Side-chain changes in a minibinder against a Kribbella DUF2188 protein

A glutamine on a helix of the target, a DUF2188 domain-containing protein from Kribbella, lies at the centre of the site, where its amide can both donate and accept hydrogen bonds. Two helices of a 92-residue minibinder meet over it. All structures and outcomes described here are computed predictions, and none has been checked by experiment.

Target sequence: MSTPALSDKTPRRPAPGSDLARGVPAEFVETYYVDGAWHSRRHDSRVPFASGDDELDQIALGSQVARWNRLPHIIRTASGDIAEVLYVS

Starting binder sequence: SPEALLKLFQMKVRVVAMAIKLGLKYLKAGDYEASEGMINVAREAQQDARELSAILERVAKDRAGLREAQRDLKEASRKLEALQKLYRRLAN

Here is the predicted structure of the unmutated complex.
Amino acid sequence: MSTPALSDKTPRRPAPGSDLARGVPAEFVETYYVDGAWHSRRHDSRVPFASGDDELDQIALGSQVARWNRLPHIIRTASGDIAEVLYVS
Amino acid sequence: SPEALLKLFQMKVRVVAMAIKLGLKYLKAGDYEASEGMINVAREAQQDARELSAILERVAKDRAGLREAQRDLKEASRKLEALQKLYRRLAN
Repeated sequence: MSTPALSDKTPRRPAPGSDLARGVPAEFVETYYVDGAWHSRRHDSRVPFASGDDELDQIALGSQVARWNRLPHIIRTASGDIAEVLYVS
Repeated sequence: SPEALLKLFQMKVRVVAMAIKLGLKYLKAGDYEASEGMINVAREAQQDARELSAILERVAKDRAGLREAQRDLKEASRKLEALQKLYRRLAN
């Protein structure tokens, strides 16, 4: 996954400034819930590379992308809180 | 547990399928780097699934569920090969 920007019309996630200021990794793949759907994005893109209705599918896809890119995977709850940060070797 | 391993196998098969769809979408849009990235994600998940399949042949109790997921993996693998061939023709 060398290209984070996907240019399609999927919903965009607002910037999570306060989480970043509190020691969240600077480089990551994030799976989060916005506007009735689950999304996965790379840290350097506001636009998710994948979206879908199923939480576990998006977590699984996000984890695989994170593993390929050797990035940690941030998994959020539907309310936006960080549920887990997984470091993948 | 064999049940947990089967769920993981099924999940890996779904990841392969999702990555193929995204890879094709990017290829049609001319985003070859993103397409290649998704092809690589699909191949990694496919490898994981194949390893799980071998374990599950010995330990799975839900044989029908296993066979269904193995069939889905075979179909996804065929589609992945086709996507890679198309990628090579268009990106080169």

Initially, the target's Gln64 hydrogen bonds with binder Lys12, Glu44 and Asp48, and both acids pair with target Arg67. Binder Val15 and Val41 rest against the same target helix, while binder Arg14 forms a salt bridge with its Asp57. Each candidate is made from, and compared with, the best design so far, called the parent.

Candidate 1 changes aspartate 31 to asparagine in a loop and asparagine 40 to arginine in helix 2, and is predicted to bind far less avidly than the parent. Binder Asp31 only grazes target Thr3, whereas binder Asn40 lies against target Trp68. The mutant cannot be placed reliably on the target, so no new contacts explain the loss.

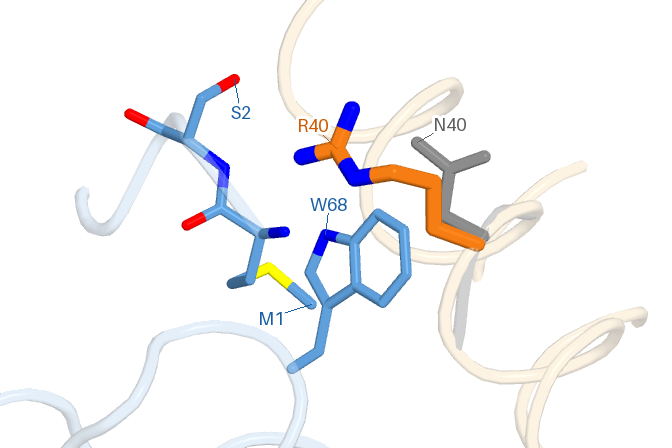
Asparagine 40 to arginine on the parent's pose, with the old side chain gray, the new one orange and target Met1, Ser2 and Trp68 blue. Throughout, dashed lines are the polar contacts of just the one model drawn; only those that persist from model to model count as bonds in the text.

Swapped into the parent, tyrosine 26 to phenylalanine in helix 1 and glutamate 44 to proline in helix 2 severely impair predicted binding. No dependable complex emerges. Phenylalanine lacks the hydroxyl that bonds to the backbone of target Phe49. Proline cannot reproduce the polar contacts with target Gln64 and Arg67, and may also distort the helix.

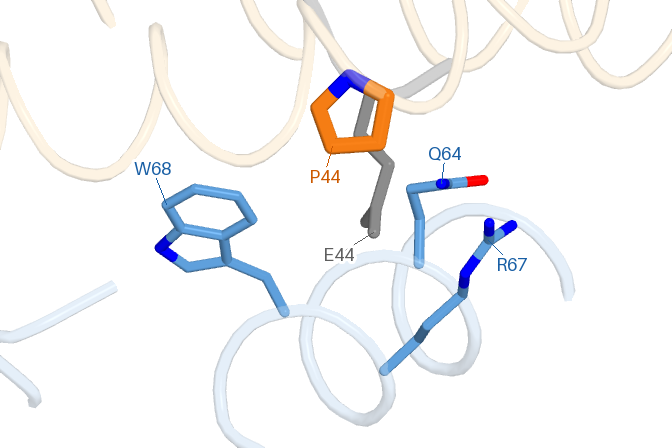
Glutamate 44 to proline on the parent's pose, beside target Gln64, Arg67 and Trp68.

With methionine 38 to phenylalanine and isoleucine 55 to threonine, both in helix 2, predicted binding is far better than the parent's. Binder Met38 touches the target's terminal Met1, whereas the new ring settles against Phe49 on a target strand. Binder Leu22 also gains contact with target Ala50 and Leu61. Binder position 55 has no lasting contact in either form, so aromatic packing against the folded domain is the likelier cause, though it is not isolated. This candidate becomes the parent.

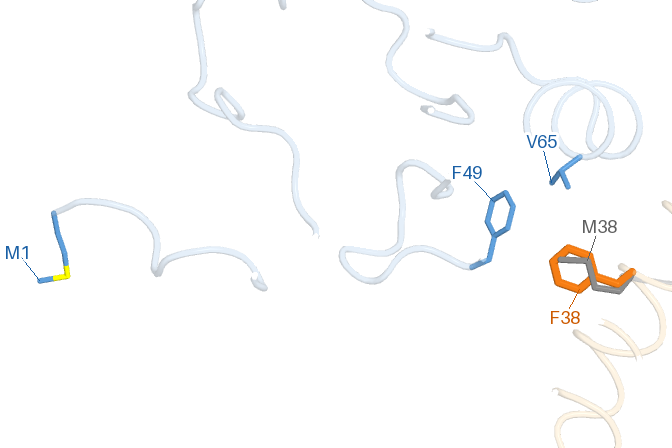
Methionine 38 to phenylalanine, with target Met1, Phe49 and Val65.

The candidate carrying glutamate 44 to aspartate and, in helix 3, glutamine 70 to glutamate is expected to gain affinity. The shorter acid no longer packs against target Arg67 but keeps that salt bridge, the hydrogen bond to target Gln64 and contact with target Trp68. It may hold these partners at a smaller cost in flexibility. Binder position 70 makes no persistent contact, although its new charge could contribute. Both mutations are carried forward.

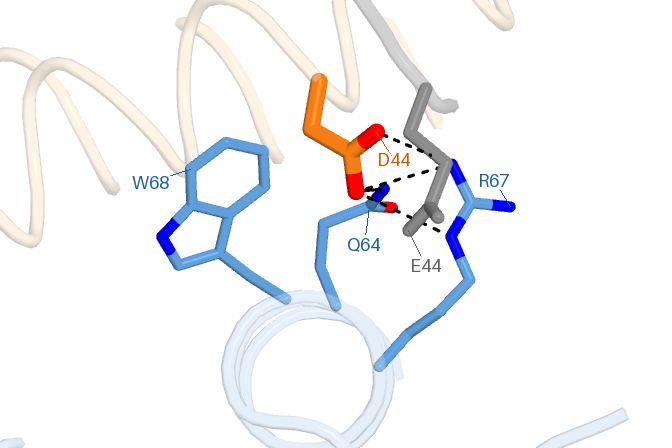
Glutamate 44 to aspartate, with target Gln64, Arg67 and Trp68.

Valine 15 to isoleucine with aspartate 31 to isoleucine looks, in the model, like a far worse binder than the parent. Binder Val15, in helix 1, nestles among target Ala60, Leu61 and Gln64, while loop position 31 has no regular partner. The extra carbon at position 15 may not fit, but the mutant yields no trustworthy pose to confirm this.

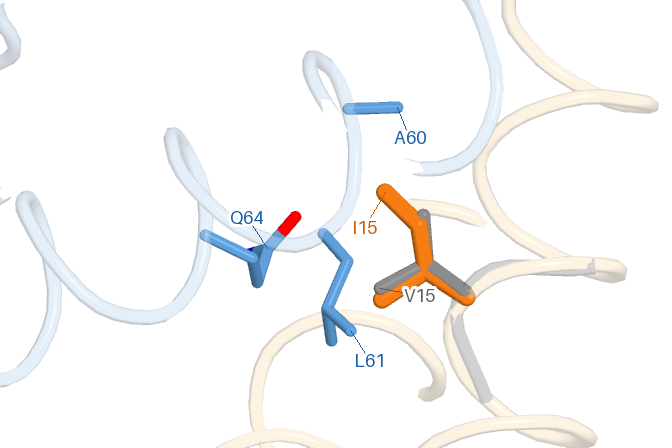
Valine 15 to isoleucine on the parent's pose, among target Ala60, Leu61 and Gln64.

The predicted effect of phenylalanine 38 to isoleucine with aspartate 48 to glutamate is strongly negative. Binder Ile38 gives up target Phe49 and only brushes target Val65. Binder Glu48, further along helix 2, still pairs with target Arg67 but no longer bonds to target Gln64. The binder shifts, losing its Leu22 packing and Tyr26 hydrogen bond, which suggests that the ring helps seat these neighbours.

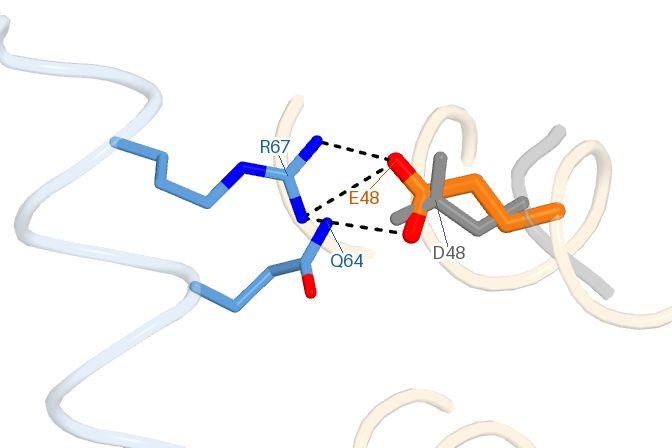
Aspartate 48 to glutamate, with target Gln64 and Arg67.

A candidate with leucine 22 to tyrosine in helix 1 and glutamate 51 to serine in helix 2 is predicted to bind more avidly than the parent. Binder Tyr22 preserves the packing against target Ala50 and Leu61 and adds a hydrogen bond to the backbone of target Ser51. A ring tipped with a hydroxyl plausibly suits this junction of nonpolar side chains and accessible strand backbone. The binder's own position 51 has no stable contact before or after. This candidate becomes the parent.

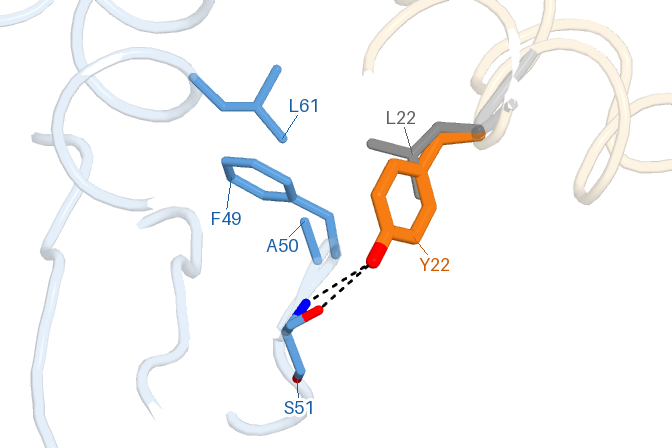
Leucine 22 to tyrosine, with target Phe49, Ala50, Ser51 and Leu61.

Introduced together, tyrosine 22 to proline and phenylalanine 38 to isoleucine greatly impair modelled binding. The binder adopts a different pose, in which its Pro22 merely skims target Pro48 and Phe49 and its Ile38 meets target Val47 instead of Phe49. Losing both rings and the strand hydrogen bond, with a proline now inside helix 1, probably unseats this side of the interface.

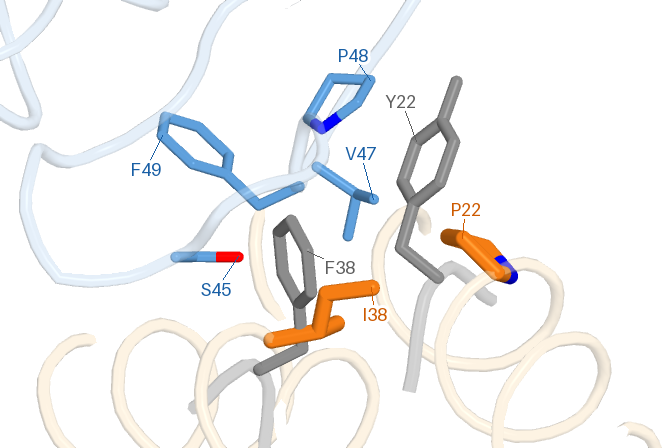
Tyrosine 22 to proline and phenylalanine 38 to isoleucine, with the parent laid onto the new pose near target Ser45, Val47, Pro48 and Phe49.

With tyrosine 26 to valine and phenylalanine 38 to valine, computed binding is far worse than the parent's. The original rings engage target Phe49 through a backbone hydrogen bond and through packing, respectively. Valine has no hydroxyl and is probably too short for either role, and no convincing complex is obtained.

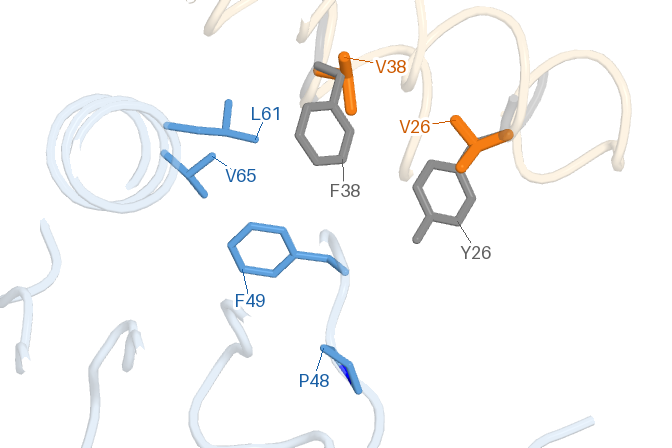
Tyrosine 26 to valine and phenylalanine 38 to valine on the parent's pose, with target Pro48, Phe49, Leu61 and Val65.

The candidate combining lysine 12 to arginine in helix 1 with aspartate 44 to tyrosine is expected to lose affinity. Binder Arg12 touches target Gln64 without lysine's hydrogen bond and remains near the like charge of target Arg67. Binder Tyr44 lies against target Arg67 and Trp68 and hydrogen bonds to the former, but forfeits the salt bridge and the bond to Gln64. Binder Ala45 also leaves Gln64. A new contact between binder Ala34 and target Pro4 apparently fails to compensate.

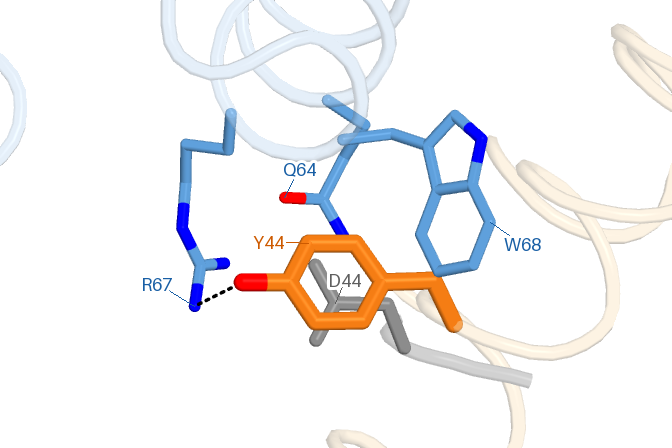
Aspartate 44 to tyrosine, with target Gln64, Arg67 and Trp68.

Alanine 45 to arginine with aspartate 48 to glutamate, both in helix 2, is modelled as a far worse binder. The binder's small Ala45 sits directly against target Gln64. Arginine hydrogen bonds to that residue but brings positive charge near target Arg67, and binder Glu48 holds neither partner. Binder Lys12 loses its bond to Gln64 and binder Val15 leaves target Ala60, although binder Phe38 gains target Leu61 and Val65. Crowding and repulsion are plausible causes.

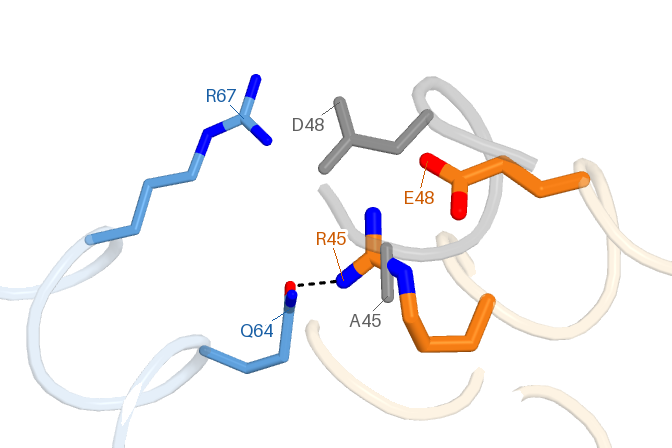
Alanine 45 to arginine and aspartate 48 to glutamate, with target Gln64 and Arg67.

The computed effect of arginine 14 to lysine with methionine 18 to tyrosine, both in helix 1, is strongly negative. Binder Arg14 pairs with target Asp57, and binder Met18 covers target Asp57 and Leu61. Lysine keeps the charge with less reach, and a rigid ring may not fit where flexible methionine does. The mutant's placement is too uncertain to distinguish these explanations.

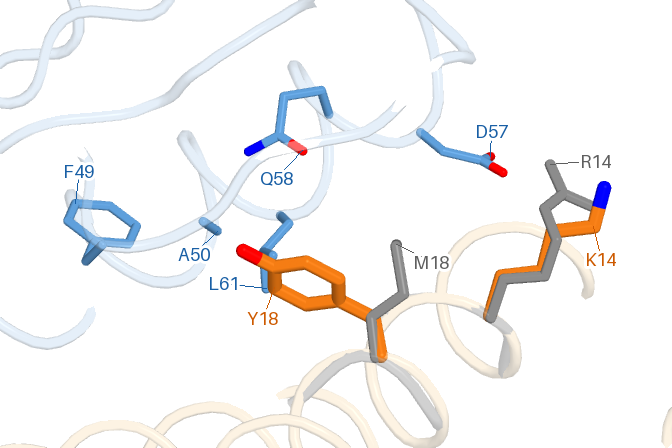
Arginine 14 to lysine and methionine 18 to tyrosine on the parent's pose, with target Phe49, Ala50, Asp57, Gln58 and Leu61.

A candidate with valine 15 to proline and tyrosine 26 to arginine is predicted to bind far less avidly. Binder Pro15 retains target Ala60 and Gln64 but loses Leu61, and binder Arg26 bonds to the backbone of target Ala5 instead of Phe49. Binder Met11 leaves target Ala60. Binder Arg14 picks up target Asp54, Leu56 and Ala60, seemingly too little to offset the lost strand anchor and a possibly kinked helix.

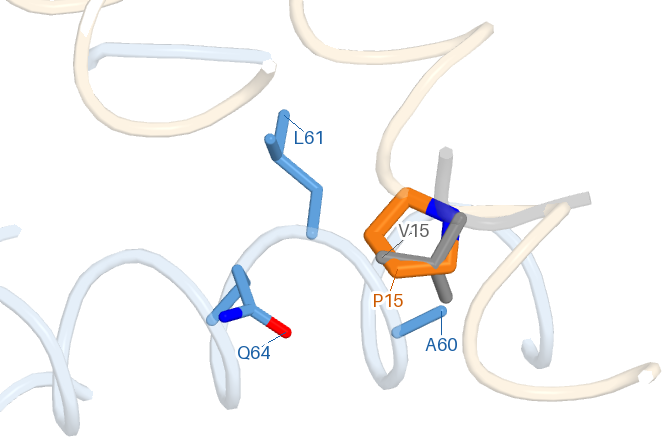
Valine 15 to proline, with target Ala60, Leu61 and Gln64.

Placed in the parent, arginine 14 to histidine and asparagine 40 to arginine sharply impair predicted binding. Histidine, usually neutral, touches and hydrogen bonds to target Asp57 without the salt bridge, while binder Arg40 keeps contact with target Trp68. Target Leu61 loses binder Val15 and Met18 and gains binder Phe38. The missing charge pair may matter, but Arg40 also appears in candidate 1 and could share responsibility.

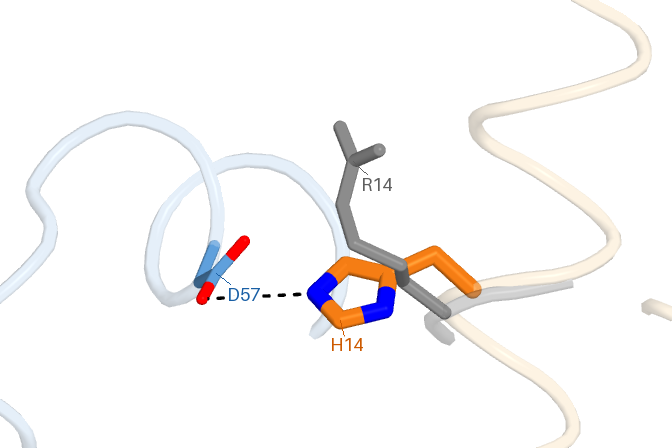
Arginine 14 to histidine, with target Asp57.

With lysine 12 to phenylalanine and aspartate 48 to isoleucine, modelled binding is far worse than the parent's. No credible pose results. Both original side chains hydrogen bond to target Gln64, and the aspartate also pairs with target Arg67, so nonpolar replacements probably leave these polar groups short of partners.

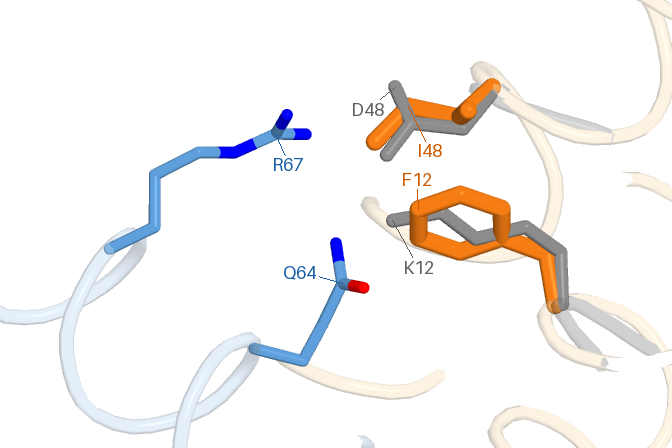
Lysine 12 to phenylalanine and aspartate 48 to isoleucine on the parent's pose, with target Gln64 and Arg67.

The candidate bearing arginine 14 to glutamate and alanine 45 to leucine is expected to lose much of its affinity. An acid replaces the positive partner of target Asp57, and a bulky side chain replaces the methyl against target Gln64. Repulsion and crowding are reasonable inferences, although the model settles on no reliable arrangement.

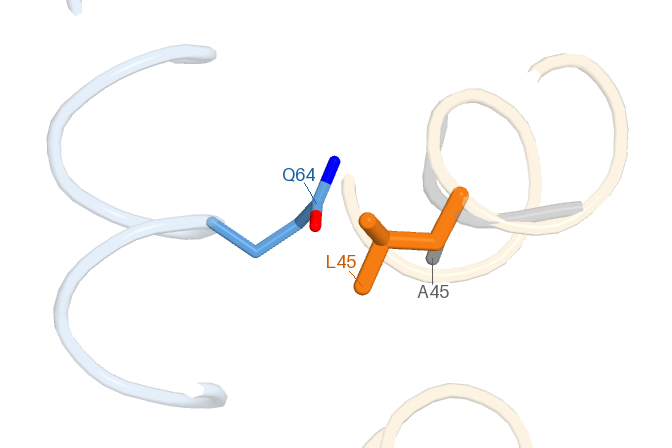
Alanine 45 to leucine on the parent's pose, beside target Gln64.

Aspartate 44 to methionine with aspartate 48 to glutamate looks, by prediction, like neither a better nor a worse binder. Binder Met44 trades its polar bonds for packing against target Arg67 and Trp68, binder Glu48 maintains the bonds to target Gln64 and Arg67, and binder Met11 gains target Leu56. One well-placed acid may therefore suffice. Tolerance of Glu48 here also suggests that its earlier companions, Ile38 and Arg45, drive those losses. The parent is retained.

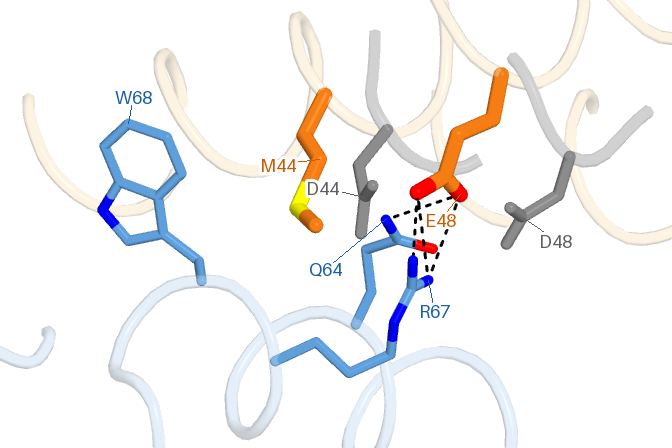
Aspartate 44 to methionine and aspartate 48 to glutamate, with target Gln64, Arg67 and Trp68.

The predicted effect of methionine 18 to phenylalanine with alanine 45 to glutamine is strongly negative. Both mutations enlarge side chains already in contact with the target, the first at its Asp57 and Leu61 and the second at its Gln64. The added bulk may hold the helices off the surface, but there is no well-defined complex to show this.

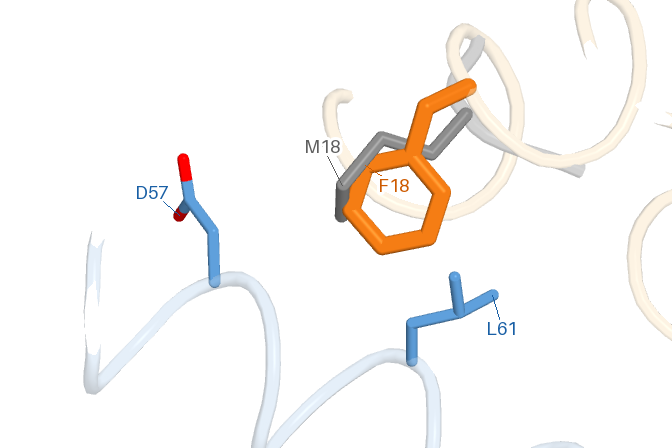
Methionine 18 to phenylalanine on the parent's pose, with target Asp57 and Leu61.

The best design overall is the seventh candidate, which differs from the start by Tyr22, Phe38, Asp44, Ser51, Thr55 and Glu70. Its interface is modelled with confidence, and it is predicted to bind far better than the starting design.

Final binder sequence: SPEALLKLFQMKVRVVAMAIKYGLKYLKAGDYEASEGFINVARDAQQDARSLSATLERVAKDRAGLREAERDLKEASRKLEALQKLYRRLAN

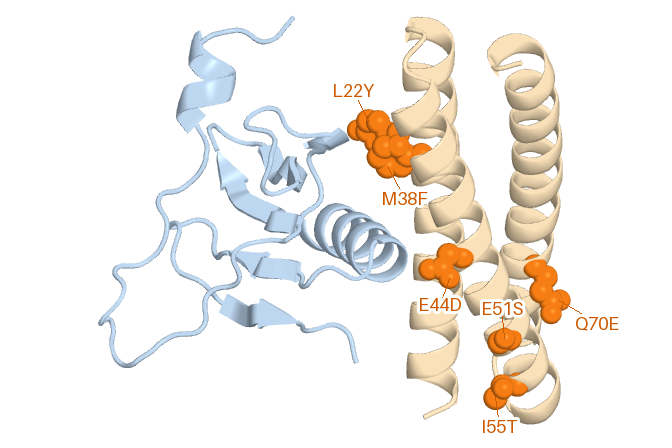
The final complex, with the target pale blue, the binder pale orange and side chains that differ from the start as orange spheres.

The predictions favor a binder that engages both the target's helix and the adjacent strand, although paired mutations make each single-position preference an inference. At the strand they favor aromatic side chains: binder Phe38 against target Phe49, and binder Tyr22 and Tyr26 bonding to the backbone of target Ser51 and Phe49. Along the helix they favor compact Val15 and Ala45 and flexible Met18 on the binder, with its Arg14 opposite target Asp57. Binder Asn40 lies on target Trp68, and binder Met11 and Val41, which are never varied, add nonpolar packing.

Around target Gln64 and Arg67, the predictions favor hydrogen-bonding partners and negative charge, supplied by binder Lys12, Asp44 and Asp48, with Met44 plus Glu48 an equivalent alternative. They disfavor candidates that put proline in the contacting helices, add bulk at binder positions 15, 18 or 45, place arginine at 40, remove the aromatic anchors, or leave target Asp57 or Arg67 without an opposite charge.